# Design review: a nanobody against 15-hydroxyprostaglandin dehydrogenase

Target, 15-hydroxyprostaglandin dehydrogenase [NAD(+)] from Pterygota: MELENKVALVTGGATGLGRAICEQLLKHGAKVLICDLNEDAERKAVEELGELYGNRIVCYTCDVTDCLDFEEAFEYITCKFLGVDIVINNAKVMNDNFWELEVDVNLNGVIRGTLLAQKFMAKQQGNRGGVVVNIASSASIQPQISTPIYTATMHGIIGLTKACGDPFHYKNSNVRVFAYCPGPIEKPSEERTRGRGLPAYDEAREMDKAVPRQK

Starting nanobody: QVQLVETGGGLVQPGGSLRLSCTASGFPIDKYIMNWVRQAPGKGLEWLSGIQEKKDVTSYADSVKGRFTISRDNAKNTLYLQMNSLQPDDTAVYFCARENLYAYAESSDGYDYWGQGTQVTVSS

Predicted complex (target, then binder):
Amino acid sequence: MELENKVALVTGGATGLGRAICEQLLKHGAKVLICDLNEDAERKAVEELGELYGNRIVCYTCDVTDCLDFEEAFEYITCKFLGVDIVINNAKVMNDNFWELEVDVNLNGVIRGTLLAQKFMAKQQGNRGGVVVNIASSASIQPQISTPIYTATMHGIIGLTKACGDPFHYKNSNVRVFAYCPGPIEKPSEERTRGRGLPAYDEAREMDKAVPRQK
Amino acid sequence: QVQLVETGGGLVQPGGSLRLSCTASGFPIDKYIMNWVRQAPGKGLEWLSGIQEKKDVTSYADSVKGRFTISRDNAKNTLYLQMNSLQPDDTAVYFCARENLYAYAESSDGYDYWGQGTQVTVSS
Repeated sequence: MELENKVALVTGGATGLGRAICEQLLKHGAKVLICDLNEDAERKAVEELGELYGNRIVCYTCDVTDCLDFEEAFEYITCKFLGVDIVINNAKVMNDNFWELEVDVNLNGVIRGTLLAQKFMAKQQGNRGGVVVNIASSASIQPQISTPIYTATMHGIIGLTKACGDPFHYKNSNVRVFAYCPGPIEKPSEERTRGRGLPAYDEAREMDKAVPRQK
Repeated sequence: QVQLVETGGGLVQPGGSLRLSCTASGFPIDKYIMNWVRQAPGKGLEWLSGIQEKKDVTSYADSVKGRFTISRDNAKNTLYLQMNSLQPDDTAVYFCARENLYAYAESSDGYDYWGQGTQVTVSS
């Protein structure tokens, strides 16, 4: 609840759920770095939120598939706000037609962000501990048969989080790691999934819409 | 400033070919999924083809598979669409569009930047 002067890094933070997370963090007193690929969306988000929260919101254009670029974002926020307390790994893509990129963003990007968070936050590294939140999906709980590879990446986030969040690791690092699975049942819009699923999956997309629980 | 500019449209006879170009400025095209989308008169948007960031992995809509080829030249920061065996129902405005990564729970269009479009007319 009270996040006064805590420092947060949010990937995919310029729009959508990531933007909403940034707003809630700011509302509760945090300082926030937006990490996104869309520079214009980042600047717009900083401008709009900055009208209410001033210099507590900044951005750094960051590709979560690039280890050096991602580490530079952590270096930037550490210099700017003198540390990192909260890391929200929210960047994701849903496009099974380009599944290698999807895996690299959704799973490998969360792995990179979690390991970097441990590097920059862990007590045994001389830092003050903190929290990593890995944003997954309802697909971690109820598979989306129209996007099986996206579903696999969301399940992978849960596995990573359970292992990294074990009390053994927390006791050594003072870094908590947990997952958040937003929204019980928002199906992707038809336009968003069209051309982004495997070619044979248009029928499966209709089945996902028709059945409250996918089997 | 991000900008996408399509060129190469025009009038062609049925069975003919055209090559569209989309020159990007303000970002490297090999860092994003890039797409071709068209809009026929009085119709909605139709996705045609995409090419993955960093790799030459491509995907095509069934309506154009085997006739259209997407490619890019990273040194020129330019996306291409080679269109063969054109028919009158391929008549449309053709756009290049950048995939809106990280916006899974938002954006109904899925693209964050669009070109102005180039007209292709296939007329017998």

The site consisted mostly of target loops. CDR3 reached a pocket lined by the target's Gly12, Asp36, Leu37, Val64, Ala91 and Val105, and made polar contacts with its Asn38, Asp40, Asn95, Arg192 and Arg196. CDR1 and CDR2 covered a hydrophobic patch at target Phe98 and Leu101.

None of these nanobodies was made or assayed; all structures and binding effects were computed. Each step mutated the incumbent, the best design at that point, and was judged against it. Numbering is sequential along each chain and follows no antibody scheme.

## The Leu37 pocket and the target's Asn95 and Arg196

Step 1 changed binder Tyr102 to Lys and Asp109 to Arg. Tyr102 had filled the pocket and hydrogen-bonded to the backbone of target Val64, while Asp109 had no regular partner. The result was a large predicted loss. The variant could not be placed reliably on the target, but exchanging a ring for a charge in a largely nonpolar pocket was a plausible cause.

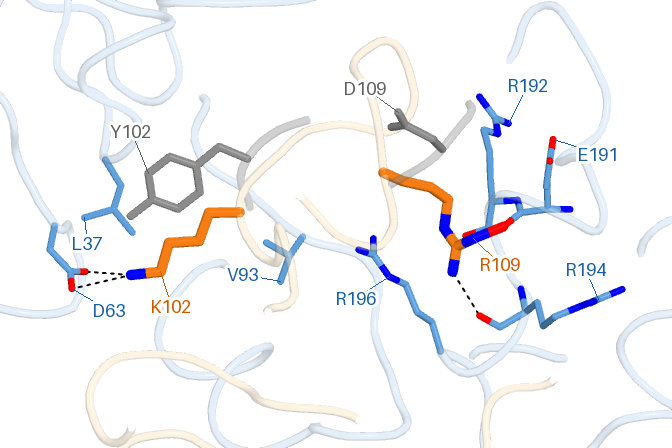
Tyr102 to Lys and Asp109 to Arg, with old side chains gray, new ones orange and target residues, including Leu37, Asp63 and Arg192, blue. Dashes in these pictures mark polar contacts in a single prediction; only those that persist from model to model count as bonds in the text.

Step 2 paired Glu99 to Tyr with Ala105 to Gln. Glu99 had made a hydrogen bond to target Asn95 and a salt bridge with Arg196; Ala105 had grazed target Arg192. The pair was predicted to destabilize the complex severely. No dependable model emerged, though tyrosine could not have supplied the charge for that bridge.

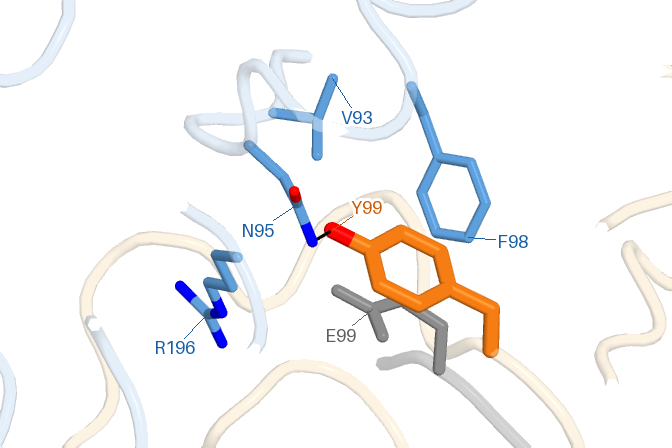
Glu99 to Tyr, with target Val93, Asn95, Phe98 and Arg196.

Step 3 made Tyr32 to Phe in CDR1 and Tyr104 to Gly in CDR3. Tyr32 had rested against target Leu37 and bonded to its backbone. Tyr104 had lain against target Met94, with its own backbone bonded to Arg192. This brought a predicted gain, and both mutations were carried forward. Phe32 met target Asn38, Gly104 formed a backbone-to-backbone hydrogen bond with target Lys92, and binder Ala105 took over the Met94 contact. Glycine's flexibility may have let the loop settle, although neither mutation was tested alone.

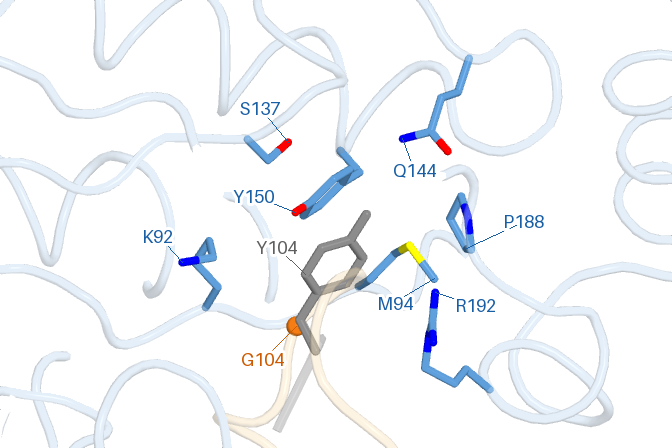
Tyr104 to Gly, with target residues including Lys92, Met94 and Arg192.

Step 4 combined Glu99 to Asp, at the residue linking target Asn95 and Arg196, with Tyr102 to Phe in the pocket. The variant was inferior by the score. Asp99 kept the salt bridge but lost Asn95, probably for lack of reach. Phe102, having no hydroxyl, lost the Val64 bond and touched only target Leu37, Ala91 and Val105.

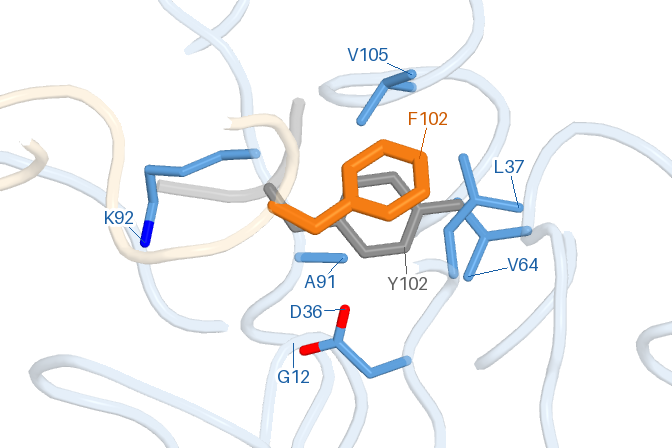
Tyr102 to Phe, with target residues including Leu37, Val64, Ala91 and Val105.

In step 5, Thr58 to Met altered a CDR2 residue at the fringe of target Phe98, and Glu99 to Ala altered the partner of target Asn95 and Arg196. A large predicted loss followed. Met58 remained peripheral, Ala99 found no lasting partner, and the binder moved, separating its Arg98 from target Asp40. The missing carboxylate seemed the likelier cause.

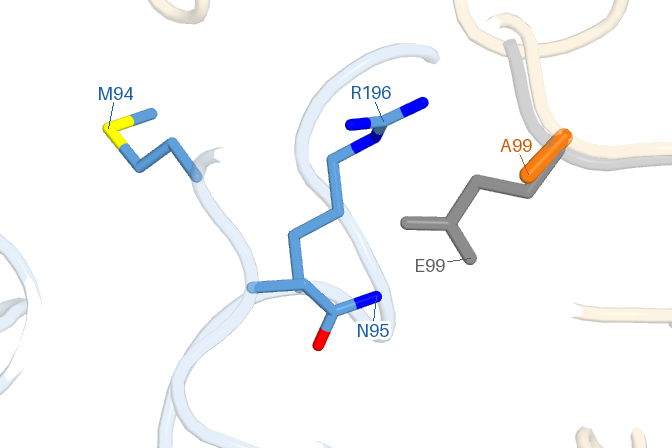
Glu99 to Ala, with target Met94, Asn95 and Arg196.

Step 6 tried Glu99 to Ser at the same polar contact, along with Ser107 to Asn, where the serine had brushed target Gly16, Leu17 and Arg192. The combination was predicted to be harmful. Ser99 scarcely reached Arg196, and Asn107 added no firm contact. Binder Arg98 also lost target Asn38, and Ala105 lost target Met94, suggesting a disturbance along CDR3.

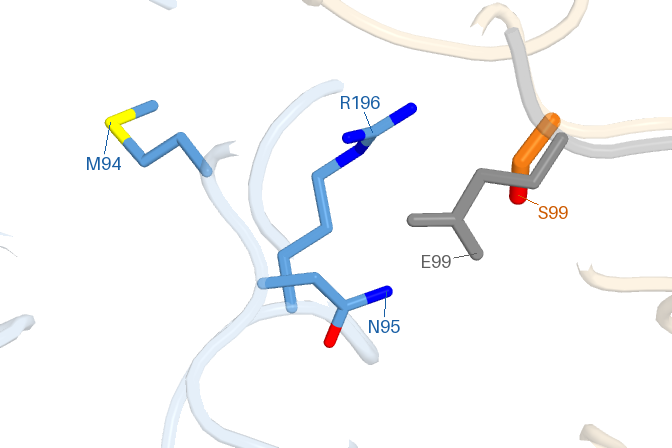
Glu99 to Ser, with target Met94, Asn95 and Arg196.

Step 7 repeated Glu99 to Ser, now with Ala103 to Glu, at a residue in slight contact with target Lys92. This too was a predicted loss. Glu103 made a backbone bond with Lys92 and a salt bridge with target Arg196, but Ser99 made no bond to Asn95, and binder Ala105 left Met94. Reaching Arg196 from elsewhere apparently did not replace everything Glu99 had done.

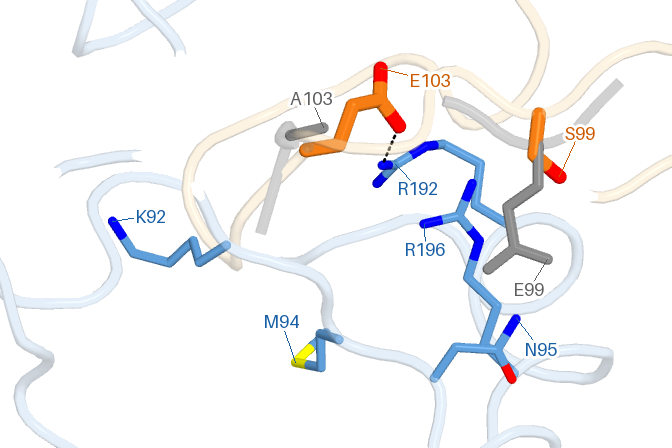
Ala103 to Glu and Glu99 to Ser, with target residues including Lys92, Asn95 and Arg196.

## CDR3 and its flanking contacts

Step 8 changed the pocket residue Tyr102 to Trp, and Tyr113, which had hydrogen-bonded to target Asp40, to Asn. The incumbent remained superior by the score. Trp102 retained only Asp36 and Leu37 among its pocket partners, and Asn113 hardly met Asp40. The indole was perhaps too bulky to seat as tyrosine had.

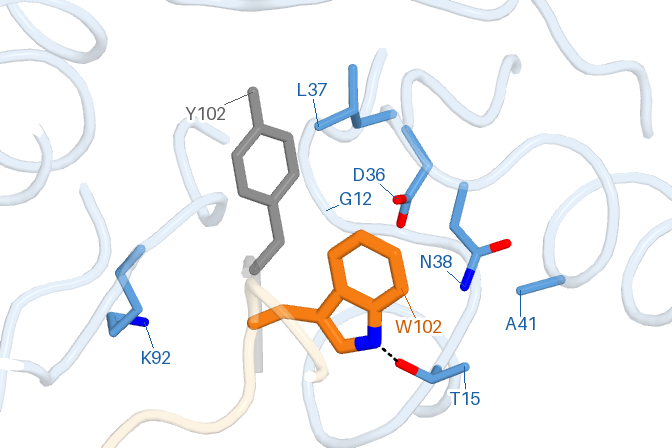
Tyr102 to Trp, with target residues including Gly12, Asp36 and Leu37.

Step 9 introduced Glu99 to Arg and Ala105 to Thr. The glutamate had held target Asn95 and Arg196, and the alanine had nestled against target Met94 and Tyr150. The pair was predicted to be very harmful. No trustworthy placement was found, so repulsion between binder Arg99 and target Arg196 remained an inference from chemistry.

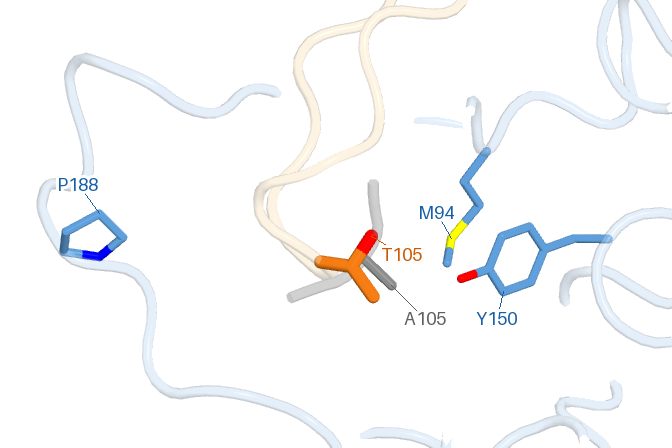
Ala105 to Thr, with target Met94, Tyr150 and Pro188.

Step 10 made Ser107 to Gly and Gly110 to Pro. Both had made only glancing contacts, Ser107 with target Gly16, Leu17 and Arg192, and Gly110 with Arg192 and Arg196. The mutations were predicted to stabilize the complex and joined the incumbent. Neither new residue engaged the target closely, but framework Leu45 and Trp47 gained backbone bonds with target Arg194, and Trp47 leaned on Arg196 in place of Glu99. A flexible glycine and a rigid proline may have reshaped CDR3 enough to let the framework approach.

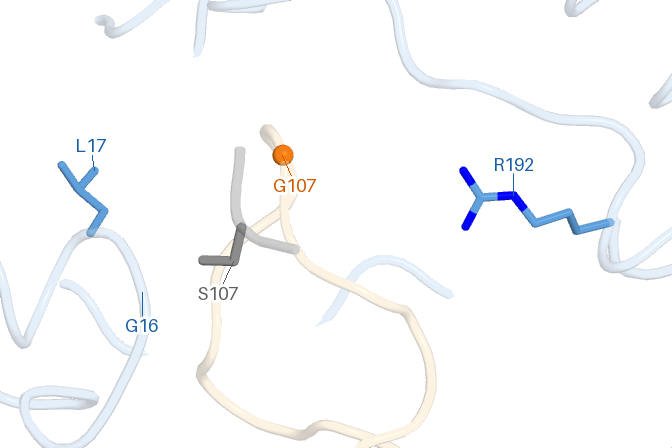
Ser107 to Gly, with target Gly16, Leu17 and Arg192.

Step 11 combined Tyr102 to Gln in the pocket with Asp112 to Trp, where the aspartate had hydrogen-bonded to target Asn38. The outcome was a predicted loss. Gln102 kept the Val64 bond and added one to target Asp63, but no longer touched Gly12, Asp36 or Ala91. Trp112 traded Asn38 for target Thr15, and the framework bonds to Arg194 disappeared. Hydrogen bonding may have been an incomplete substitute for the ring, though Trp112 could also have been responsible.

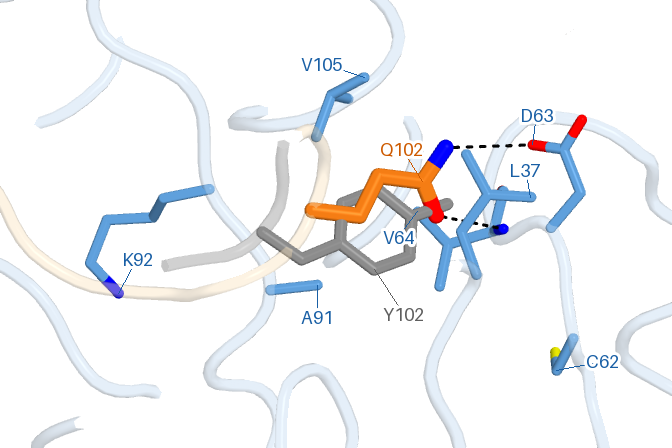
Tyr102 to Gln, with target residues including Leu37, Asp63 and Val64.

Step 12 changed binder Asn100 to Ser and binder Leu101 to Ile. The asparagine had no consistent partner, and the leucine had rested on target Val93. The pair was predicted to be harmless but offered no clear gain, so it was not kept. Ser100 stayed unengaged, while Ile101 held Val93 and added target Leu37, as might be expected of a similar hydrophobic side chain.

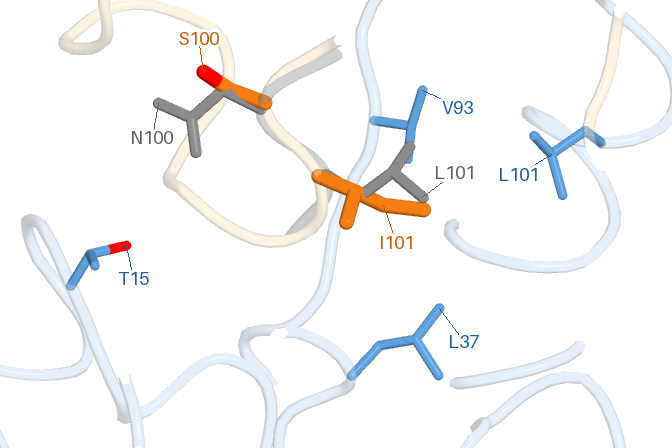
Leu101 to Ile and Asn100 to Ser, with the target's Thr15, Leu37, Val93 and Leu101.

## The Phe98 patch and the Asp40 edge

Step 13 paired Gln52 to Glu in CDR2 with Tyr113 to Lys. Gln52 had lain across target Phe98 and Leu101, and Tyr113 had bonded to target Asp40. The variant was superior by the score and became the incumbent. Glu52 kept the same neighbors, and Lys113 only skimmed Asp40. The binder repositioned, bringing its Lys54 and Lys55 against target Leu101, and Lys55 against Glu100, while giving up the framework bonds to Arg194. The mutated residues' own contacts did not explain the gain; closer seating of CDR2 may have.

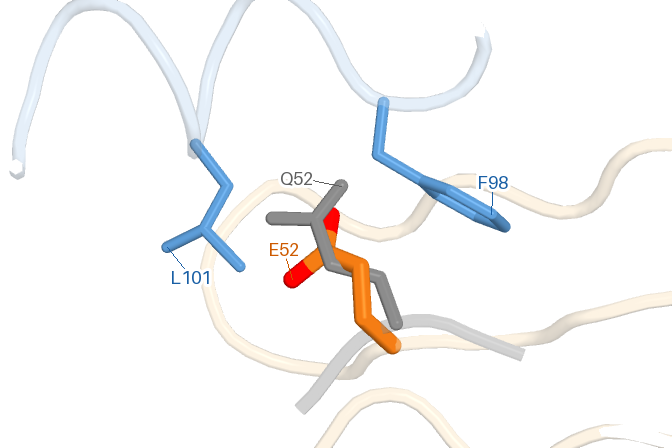
Gln52 to Glu, with target Phe98 and Leu101.

Step 14 made Arg98 to Gly and Tyr102 to Glu. Arg98 had bonded to target Asn38 and formed a salt bridge with Asp40, while Tyr102 had occupied the pocket. The predicted loss was large. Gly98 held neither partner, and the binder shifted, undoing the new CDR2 packing. Glu102 bonded to the backbone of target Leu37 but sat close to Asp36, where like charges probably repelled.

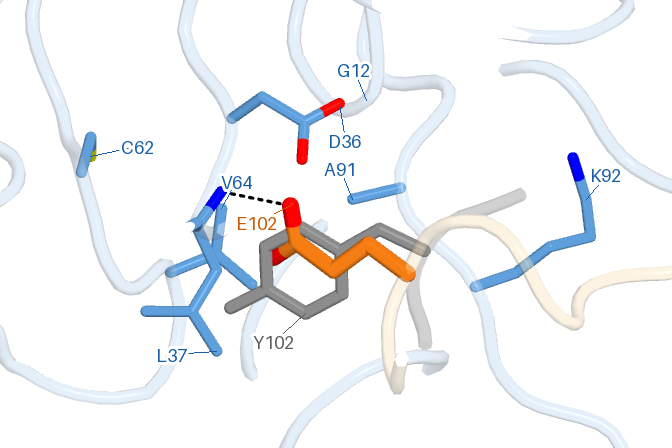
Tyr102 to Glu, with target residues including Asp36, Leu37 and Ala91.

In step 15, Arg98 to Leu replaced the partner of target Asn38 and Asp40, and Ala105 to Val replaced the neighbor of target Met94 and Tyr150. Together they were predicted to destabilize the complex. In an altered orientation, Leu98 made no sustained contact and Val105 met target Lys92 instead. Leucine could not reproduce arginine's polar bonds, and branched valine may have fitted alanine's niche poorly.

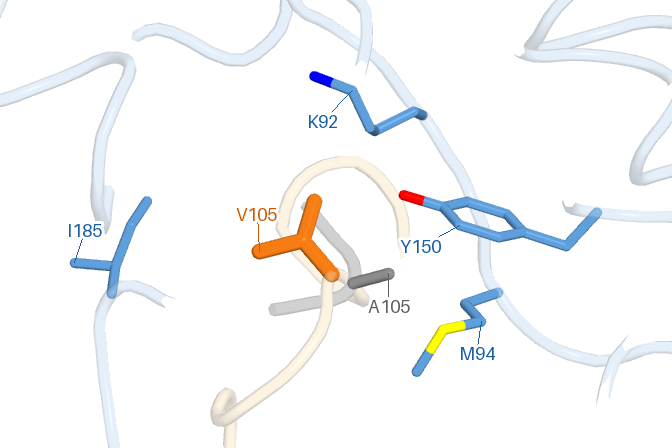
Ala105 to Val, with target Lys92, Met94, Tyr150 and Ile185.

## The pocket and the surrounding binder loops

Step 16 changed binder Leu101, which had touched target Val93, to Asp, and the adjacent pocket residue Tyr102 to Glu. This variant was far inferior by the score. Its binding geometry was too uncertain to interpret, but drawing two carboxylates out of water onto mostly nonpolar surface, near target Asp36, was likely costly.

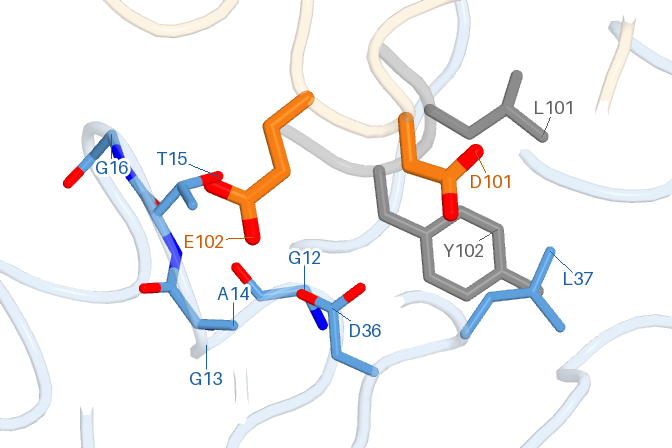
Tyr102 to Glu and Leu101 to Asp, overlaid on the incumbent's pose, with target residues including Gly12, Asp36 and Leu37.

Step 17 combined Phe32 to Leu with Asp109 to Lys. Phe32 had pressed against target Asn38, and Asp109 had just reached target Arg192. The pair was predicted to be harmful. The binder moved, Leu32 kept only faint contact with Asn38, and Lys109 found no stable partner. Either the lost ring or a positive charge near the target's arginines could have outweighed the contacts regained elsewhere.

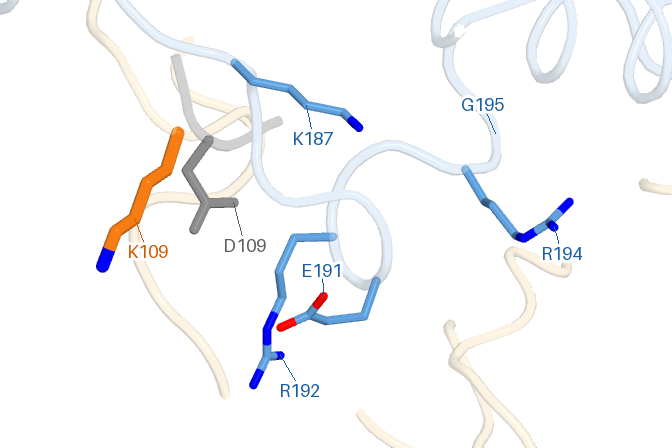
Asp109 to Lys, with target residues including Glu191, Arg192 and Arg194.

Step 18 made Lys55 to Asn and Tyr102 to Phe. Lys55 had lain along target Glu100 and Leu101 and formed a salt bridge with Asp104; Tyr102 had bonded to target Val64. There was essentially no predicted change, and the incumbent stayed. With the binder repositioned, Asn55 kept only Glu100, while Phe102 filled most of the pocket without the hydroxyl bond. The ring therefore seemed to matter more than the hydroxyl, hinting that Asp99 had contributed to the loss in step 4, although the backgrounds differed.

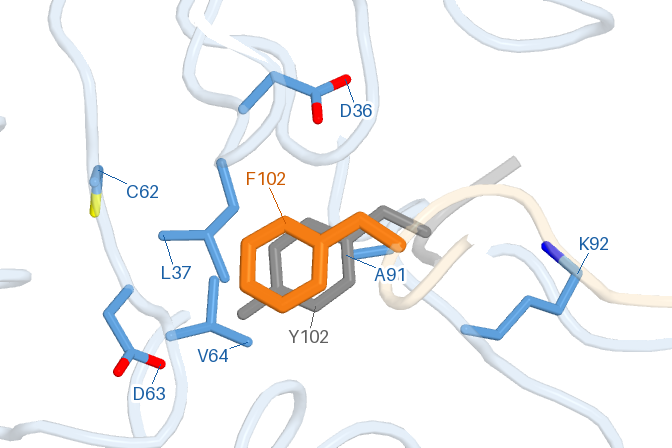
Tyr102 to Phe, with target residues including Asp36, Leu37, Asp63 and Val64.

## The whole interface

The best design came from step 13. It carried Tyr32 to Phe, Gln52 to Glu, Tyr104 to Gly, Ser107 to Gly, Gly110 to Pro and Tyr113 to Lys. It was far superior to the start by the score, and its interface was predicted with confidence.

Final nanobody: QVQLVETGGGLVQPGGSLRLSCTASGFPIDKFIMNWVRQAPGKGLEWLSGIEEKKDVTSYADSVKGRFTISRDNAKNTLYLQMNSLQPDDTAVYFCARENLYAGAEGSDPYDKWGQGTQVTVSS

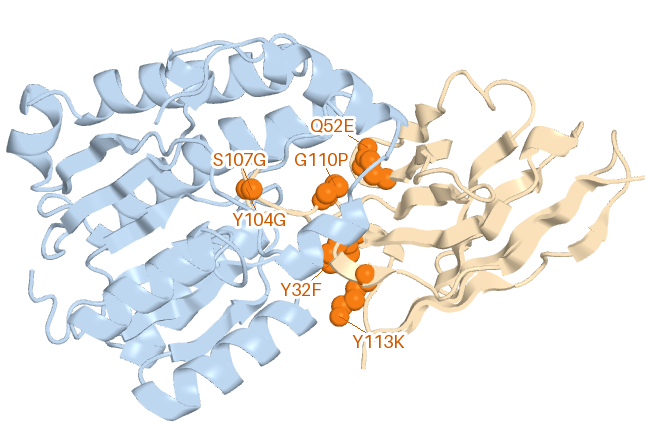
The final complex, with the target pale blue, the binder pale orange and side chains that differ from the start as orange spheres.

Because mutations always came in pairs, preferences at single positions remained inferences. The predictions favored tyrosine at binder position 102 to fill the Leu37 pocket, with phenylalanine tolerated in one setting. They also favored Glu99 facing target Asn95: every variant that replaced it lost ground, even though the final design did without its Arg196 salt bridge.

Around that core, they favored binder Arg98 and Asp112 at the target's Asn38 and Asp40 edge, Phe32 against Asn38, leucine or isoleucine at 101 against Val93, and a small alanine at 105 against Met94 and Tyr150. Binder Ile33 and Val57, never varied, gave target Phe98 nonpolar cover. Glycines at 104 and 107 and proline at 110 accompanied predicted gains, probably through loop shape.

The predictions argued against charged residues, glutamine or tryptophan at binder position 102, against removing the charges at 98 and 99, and, more tentatively, against an acid at 101, extra bulk at 105 or a positive charge at 109.